Interviewer: The target is a phosphopantetheine attachment site from Micromonospora.

Target sequence: MNEALGTAPTPQDPPALESRIGAIWRDVLGVRDDSPPDATFLELQGQSISAVRIAGRIEEELGIEVDAAVLFEDPDLPTFIDLVMRRARSGQ

Starting nanobody sequence: EVQLVESGGGVVQPGGSLRLSCAASGFTFSNRYLYWYRQAAGIERELIAAITRLGLTFYVDSVKGRFTISRDNSENTMYLQMNSLRAEDTGLYYCATDKGPGGRPPPEYWGQGTLVTVSS

Modelled complex:
């Protein structure tokens, strides 16, 4: 992994970081305000390209490495946020 | 107008190598995610490799270690280096891109495809 990517700023405010992760998920999967909050990646019709875009944006914008394959474990958004936040804390 | 033009396909023996190119025009190449898809006869197109704006790469398991995606933003060109080719790699290879961060499947823009045939 490129050191420049590994030093990208990670917000120190977890709610702001969680909010940005949620925005990326919603943008890529086409989630609307009336979508169930517990819909999973596959229930939202996530595909390989969806997983690539979510993981890619999180790494490029937030500096957190995420293996795109974890999205095929079919998390809902809260579960996915927890996974990413756990990664952010351990990867500092 | 967005255009994507693949080249570099051909006939090659198993174990051989090919390098595909995707020449792009009509958009800001450097700010787009770029994709290679493959379509074998009778099968839907499948994503096989992707590269982000900053050069992060993703591959499906069947091509990892054999294929390398890359981009040259100064030439508006994406590449796919294909090594250790197998008969199951035979198919039409498409480059593709989307409009931006909110893109959803399928990608919005596609090339015409270039044929790769792996046979003895």
């Amino acid at each position: 992994m490129n050191e420049a990517l590994g030093t990208a700023p990670t917000p120190q405010d977890p709610p702001a970081l969680e909010s940005r992760i949620g925005a990326i998920w919603r943008d890529v999967l086409g989630v609307r305000d009336d979508s169930p909050p517990d819909a999973t990646f596959l229930e939202l019709q996530g595909q390989s390209i969806s997983a690539v875009r979510i993981a890619g944006r999180i790494e490029e914008e937030l500096g957190i490495e995420v293996d795109a394959a974890v999205l095929f474990e079919d998390p809902d958004l809260p579960t996915f946020i927890d996974l990413v936040m756990r990664r952010a804390r351990s990867g500092q | 107008e967005v255009q994507l033009v693949e080249s570099g396909g051909g006939v090659v023996q198993p174990g051989g190598s090919l390098r595909l190119s995707c020449a792009a025009s009509g958009f800001t190449f450097s700010n787009r995610y770029l994709y290679w898809y493959r379509q074998a006869a009778g099968i839907e197109r499948e994503l096989i490799a992707a590269i982000t704006r900053l050069g992060l790469t993703f591959y499906v398991d069947s091509v990892k270690g054999r294929f390398t995606i890359s981009r040259d933003n100064s030439e508006n060109t994406m590449y796919l280096q294909m090594n250790s080719l197998r008969a199951e790699d035979t198919g039409l290879y498409y480059c593709a891109t989307d409009k931006g961060p909110g893109g959803r499947p399928p990608p919005e823009y596609w090339g015409q495809g270039t044929l790769v045939t792996v046979s003895s």

Designer: All structures and binding outcomes here are computed predictions, with no experimental measurements behind them.

Interviewer: Numbering each chain sequentially, the first candidate changes binder tyrosine 35 to arginine and aspartate 98 to threonine. What happens?

Designer: Tyr35, in the CDR1 loop, rests against target Ile49 and hydrogen bonds to target Arg53. Asp98, in CDR3, forms a salt bridge with that same arginine. The candidate ranks far worse, with no reliable binding pose. Adding a positive charge while removing a negative one probably repels the arginine, though neither edit can be blamed alone.

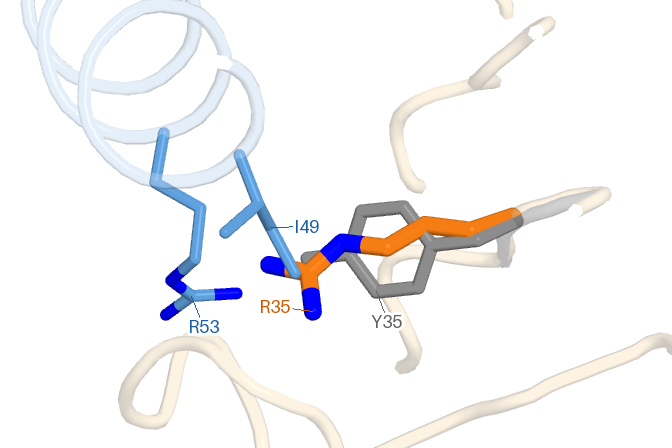
Binder tyrosine 35 to arginine is overlaid on the earlier pose, with the old side chain gray, the new one orange, and target Ile49 and Arg53 blue. Dashes in these pictures mark polar contacts in a single prediction; only those that persist from model to model count as bonds in the text.

Interviewer: What about binder tyrosine 33 to histidine with proline 107 to phenylalanine?

Designer: Tyr33, in CDR1, lies against target Arg53 and hydrogen bonds to target Glu60 and the backbone of target Arg57. Pro107, in CDR3, touches target Ile49. This pair ranks far worse, and its placement is uncertain. Histidine may fall short of tyrosine's partners, or phenylalanine may crowd the interface.

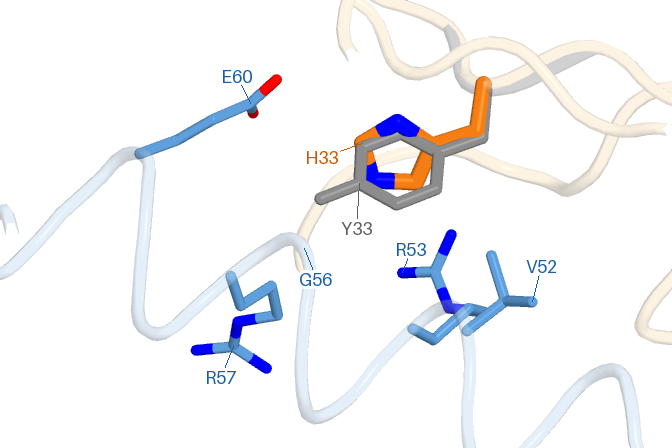
Binder tyrosine 33 to histidine is overlaid on the earlier pose beside target Arg53, Arg57 and Glu60.

Interviewer: And changing the binder's own arginine 53 to asparagine?

Designer: That CDR2 arginine makes a salt bridge with target Glu60. The edit ranks worse, and no dependable pose emerges. Asparagine is shorter and neutral, so losing the charge pair is the likely cost.

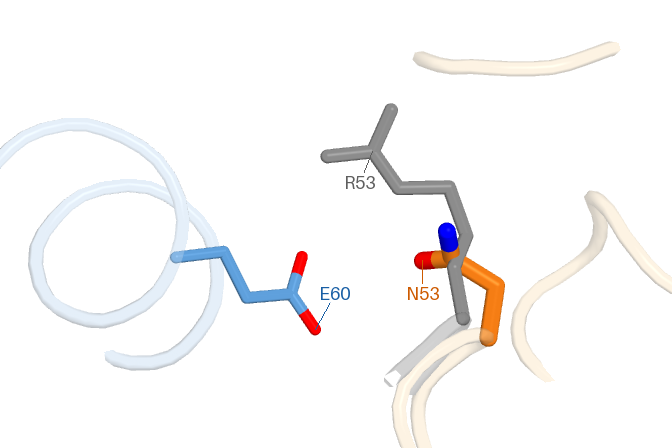
Binder arginine 53 to asparagine is shown with target Glu60.

Interviewer: How does binder tyrosine 35 to isoleucine fare alongside glycine 100 to glutamate?

Designer: Tyr35 contacts target Ile49 and Arg53, while Gly100 in CDR3 only grazes that arginine. Together the edits rank far worse, leaving the binding geometry unresolved. Isoleucine is hydrophobic but lacks tyrosine's reach and hydroxyl, which may matter. The glutamate could also disturb its loop.

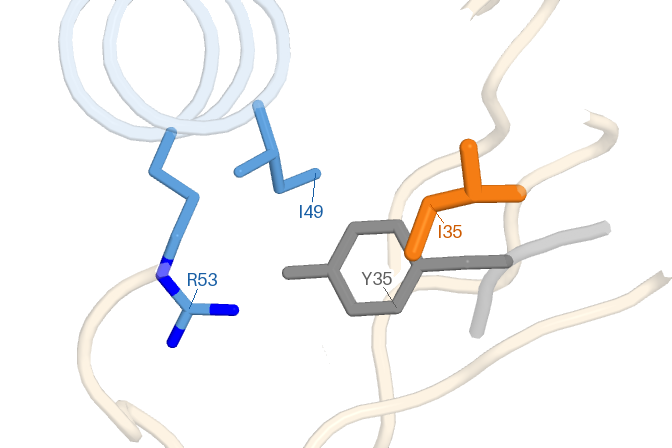
Binder tyrosine 35 to isoleucine appears with target Ile49 and Arg53.

Interviewer: What does binder threonine 52 to histidine do?

Designer: Thr52, in CDR2, sits against target Glu60 and hydrogen bonds to it. Histidine ranks far worse, and the binder cannot be placed with confidence. Its ring may be too large for the space threonine occupies.

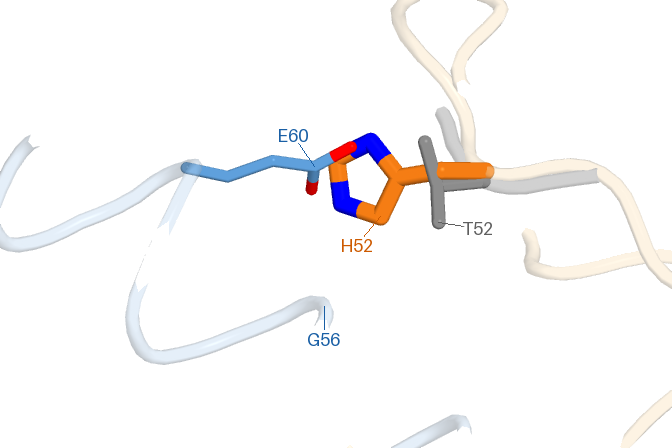
Binder threonine 52 to histidine is laid onto the earlier pose near target Gly56 and Glu60.

Interviewer: Suppose the edit is binder tyrosine 33 to serine.

Designer: Tyr33 spans target Arg53, Arg57 and Glu60. The candidate ranks far worse and has no trustworthy pose. Serine keeps a hydroxyl, so the result suggests that the ring matters, both for packing and for carrying the hydroxyl out to its partners.

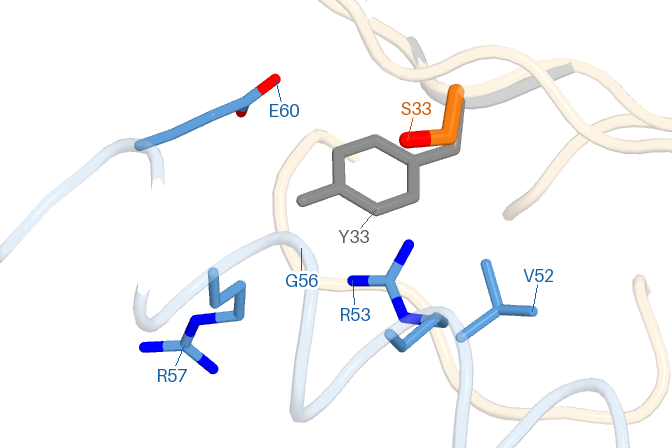
Binder tyrosine 33 to serine is laid onto the earlier pose with target Arg53, Arg57 and Glu60.

Interviewer: How about binder phenylalanine 58 to valine?

Designer: Phe58, in CDR2, covers target Val52, Ala55, Gly56 and Ala68. Valine ranks far worse, with no clear docking arrangement. Those small target residues offer a nonpolar patch that a broad ring probably covers much better than a short, branched side chain.

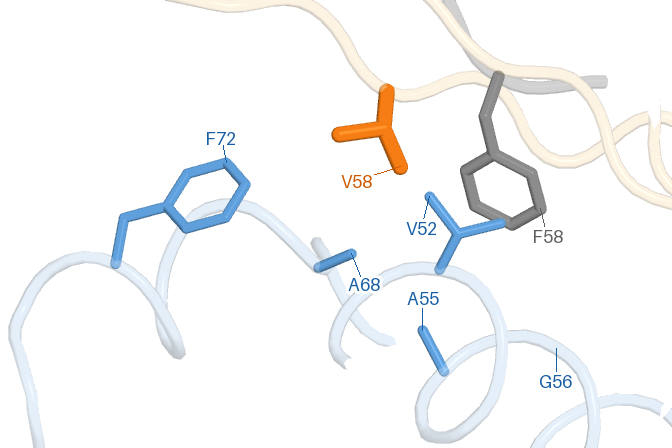
Binder phenylalanine 58 to valine is shown with target Val52, Ala55, Gly56, Ala68 and Phe72.

Interviewer: And binder phenylalanine 58 to glutamine?

Designer: This replaces the same ring on the patch around target Val52. It ranks worse, again without a reliable pose. Glutamine reaches farther than valine, but its polar amide seems a poor match for that surface.

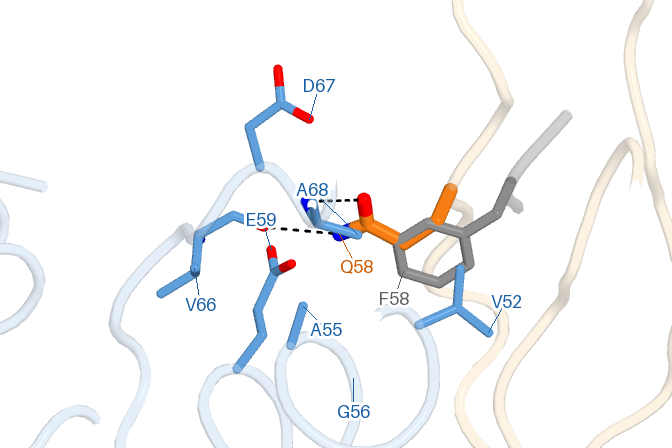
Binder phenylalanine 58 to glutamine appears among target residues including Val52, Ala55, Gly56 and Ala68.

Interviewer: What comes of binder lysine 99 to proline?

Designer: Lys99, in CDR3, has no lasting contact with the target. The candidate ranks better and becomes the working design. Pro99 makes no steady contact either, although binder Tyr33 now also touches target Gly56. The contacts do not readily explain the gain, but proline may restrict the loop to a useful shape.

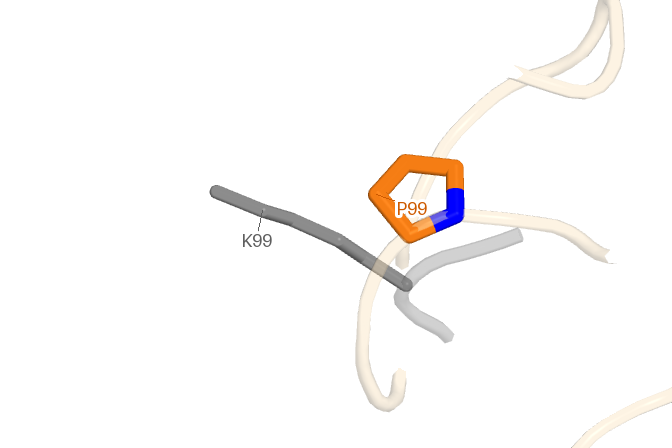
Binder lysine 99 to proline is shown with no target residue near enough to draw.

Interviewer: With Pro99 in place, how does binder phenylalanine 58 to valine compare?

Designer: Phe58 still covers target Val52, Ala55, Gly56 and Ala68. Valine ranks far worse than the working design, and its pose is uncertain. The CDR3 change apparently cannot make up for the missing ring.

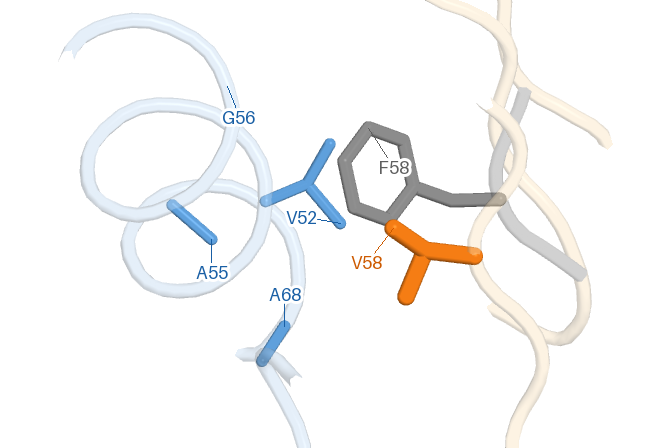
Binder phenylalanine 58 to valine is drawn beside target Val52, Ala55, Gly56 and Ala68.

Interviewer: What about binder threonine 52 to tyrosine?

Designer: Thr52 has its hydrogen bond and packing with target Glu60. The candidate ranks far worse and yields no convincing pose. Tyrosine offers a hydroxyl too, but as with histidine, a bulky ring probably does not fit this close to the target helix.

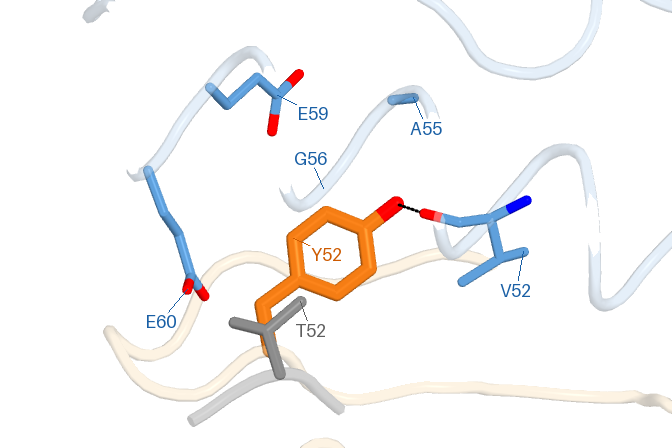
Binder threonine 52 to tyrosine is shown with target Val52, Ala55, Gly56, Glu59 and Glu60.

Interviewer: And binder leucine 56 to glycine?

Designer: Leu56, in CDR2, leans on target Glu59 and Glu60. Glycine ranks about the same, so the working design keeps leucine. The glycine has no steady target contact. Binder Thr52 loses its packing against target Glu60, and binder Phe58 loses target Ala55 and Gly56. Meanwhile, binder Tyr33 gains a hydrogen bond to the target's Gly56 backbone, and the binder's Arg53 backbone gains one to target Glu60. These changes may cancel, and leucine probably adds little beside acidic residues.

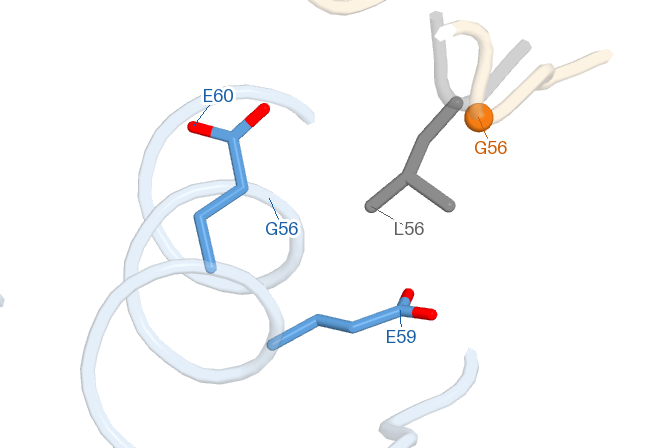
Binder leucine 56 to glycine appears with target Gly56, Glu59 and Glu60.

Interviewer: Where does binder tyrosine 33 to alanine land?

Designer: Tyr33 lies on target Arg53 and Gly56, with hydrogen bonds to the target's Glu60 and Arg57 backbone. Alanine ranks far worse, with no settled placement. A methyl group presumably replaces neither the packing nor the bonds.

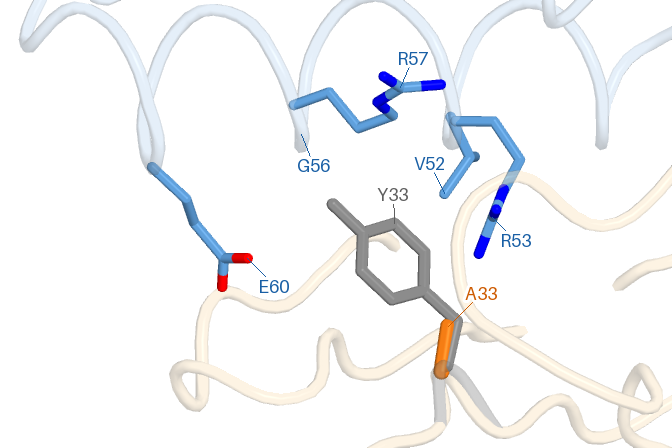
Binder tyrosine 33 to alanine is overlaid on the earlier pose by target Arg53, Gly56, Arg57 and Glu60.

Interviewer: How does binder phenylalanine 58 to arginine do?

Designer: The ring occupies the nonpolar patch that includes target Val52 and Ala68. Arginine ranks far worse, and the pose is unreliable. Size alone seems insufficient, probably because burying a charge there is costly.

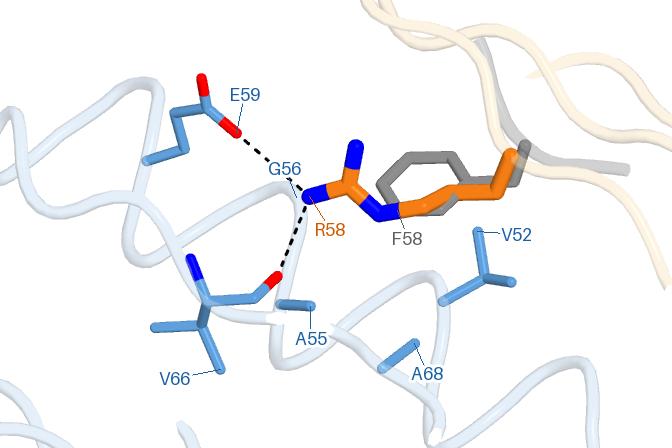
Binder phenylalanine 58 to arginine is drawn with target residues including Val52, Ala55, Glu59 and Ala68.

Interviewer: What if binder tyrosine 33 to arginine comes with threonine 52 to isoleucine?

Designer: Both original residues hydrogen bond to target Glu60, and Tyr33 also meets target Arg53, Gly56 and Arg57. The pair ranks far worse, and the pose shifts. Binder Arg33 forms a salt bridge with target Glu60 but sits near the like charge of target Arg53, while binder Ile52 touches target Gly56. Binder Leu54 and Leu56 lose hold of target Glu60, despite some new packing elsewhere. Repulsion and crowding could both contribute.

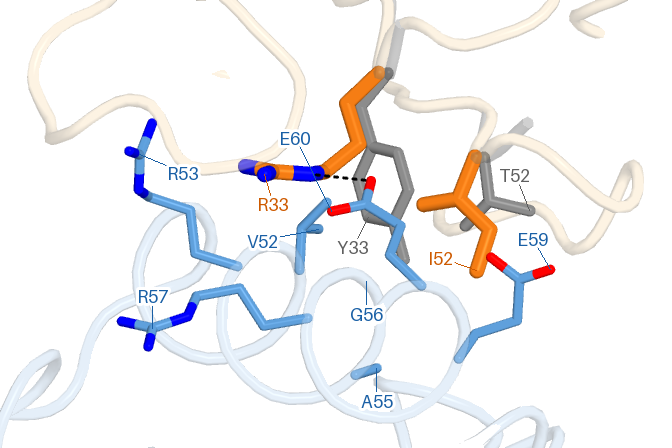
Binder tyrosine 33 to arginine and threonine 52 to isoleucine are shown near target Arg53, Gly56 and Glu60, with the old binder laid onto the new pose.

Interviewer: What about binder glycine 55 to lysine with leucine 56 to arginine?

Designer: In CDR2, Gly55 just brushes target Glu60, and Leu56 rests on target Glu59 and Glu60. This candidate ranks better, and both edits enter the working design. Binder Arg56 forms salt bridges with target Glu59 and Glu65 and lies against the latter, while Lys55 finds no steady partner.

Binder Tyr33 adds contacts with the target's Val52 and Gly56 backbone, and binder Tyr35 picks up its hydrogen bond to target Arg53 again. Target Glu60 loses its contacts with binder Thr52 and its bond to the binder's Leu54 backbone. Positive charge facing an acidic patch plausibly explains the gain, though the two edits' contributions cannot be separated.

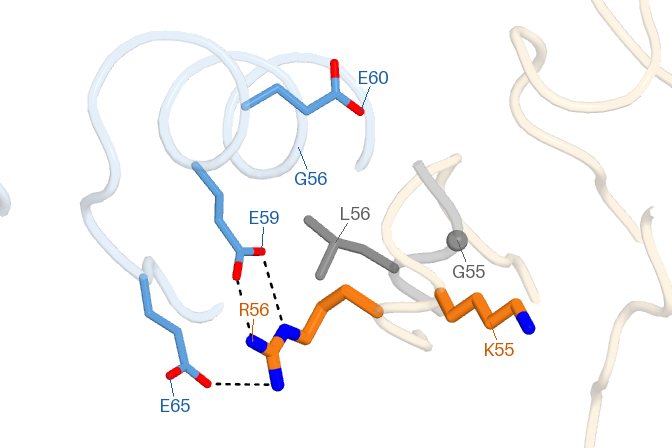
Binder leucine 56 to arginine and glycine 55 to lysine appear with target Gly56, Glu59, Glu60 and Glu65.

Interviewer: And binder proline 105 to glycine?

Designer: Pro105, in CDR3, sits against target Ile49. Glycine ranks better and joins the working design. Its backbone hydrogen bonds to target Arg53, which gives up its bonds to binder Tyr35 and the binder's Arg104 backbone. Binder Phe58 regains contact with target Ala68. Glycine's flexibility may let the loop fit more comfortably around the target arginine.

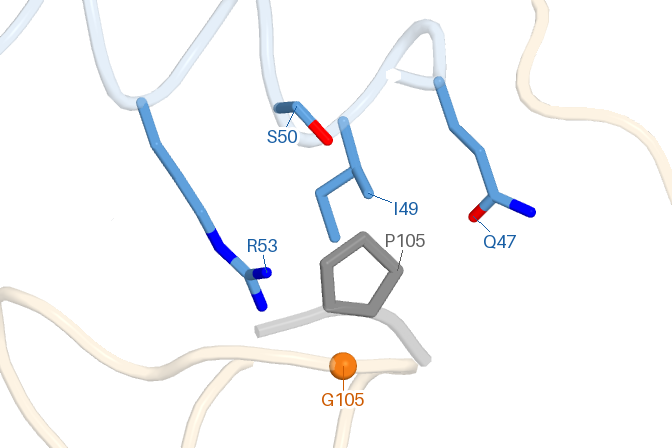
Binder proline 105 to glycine is shown with target Gln47, Ile49, Ser50 and Arg53.

Interviewer: Which design is best overall?

Designer: The one carrying lysine 99 to proline, glycine 55 to lysine, leucine 56 to arginine and proline 105 to glycine. It ranks far better than the start, with moderate confidence in its predicted interface.

Its sequence is: EVQLVESGGGVVQPGGSLRLSCAASGFTFSNRYLYWYRQAAGIERELIAAITRLKRTFYVDSVKGRFTISRDNSENTMYLQMNSLRAEDTGLYYCATDPGPGGRGPPEYWGQGTLVTVSS

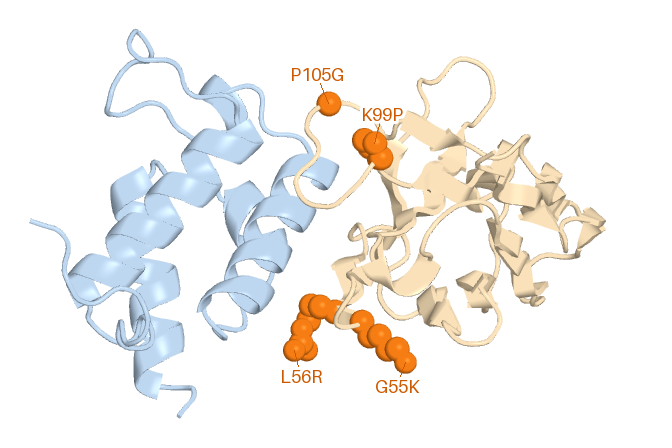
The whole final complex shows the target in pale blue and the binder in pale orange, with side chains that differ from the start as orange spheres.

Interviewer: What does this target want from a binder?

Designer: The predictions favor aromatic side chains against its helical surface. Binder Tyr33 combines packing with hydrogen bonds to target Glu60 and the nearby backbone, while binder Phe58 covers target Ser48, Val52 and Ala68. Binder Tyr35, Leu47 and Pro107 gather around target Ile49, though no candidate isolates their roles.

Around that core, they favor complementary charges: binder Arg53 with target Glu60, binder Arg56 with target Glu59 and Glu65, and binder Asp98 with target Arg53. Binder Arg104, never varied, pairs with target Asp27. In CDR3, proline is preferred at 99 and glycine at 105, with the backbones of binder Gly103 and Gly105 bonding to target Arg53.

For predicted binding, avoid replacing the binder's rings at 33 and 58, putting a bulky residue at 52, or removing the positive charge at 53. Edits at 35 also call for caution, although that evidence comes only from paired changes.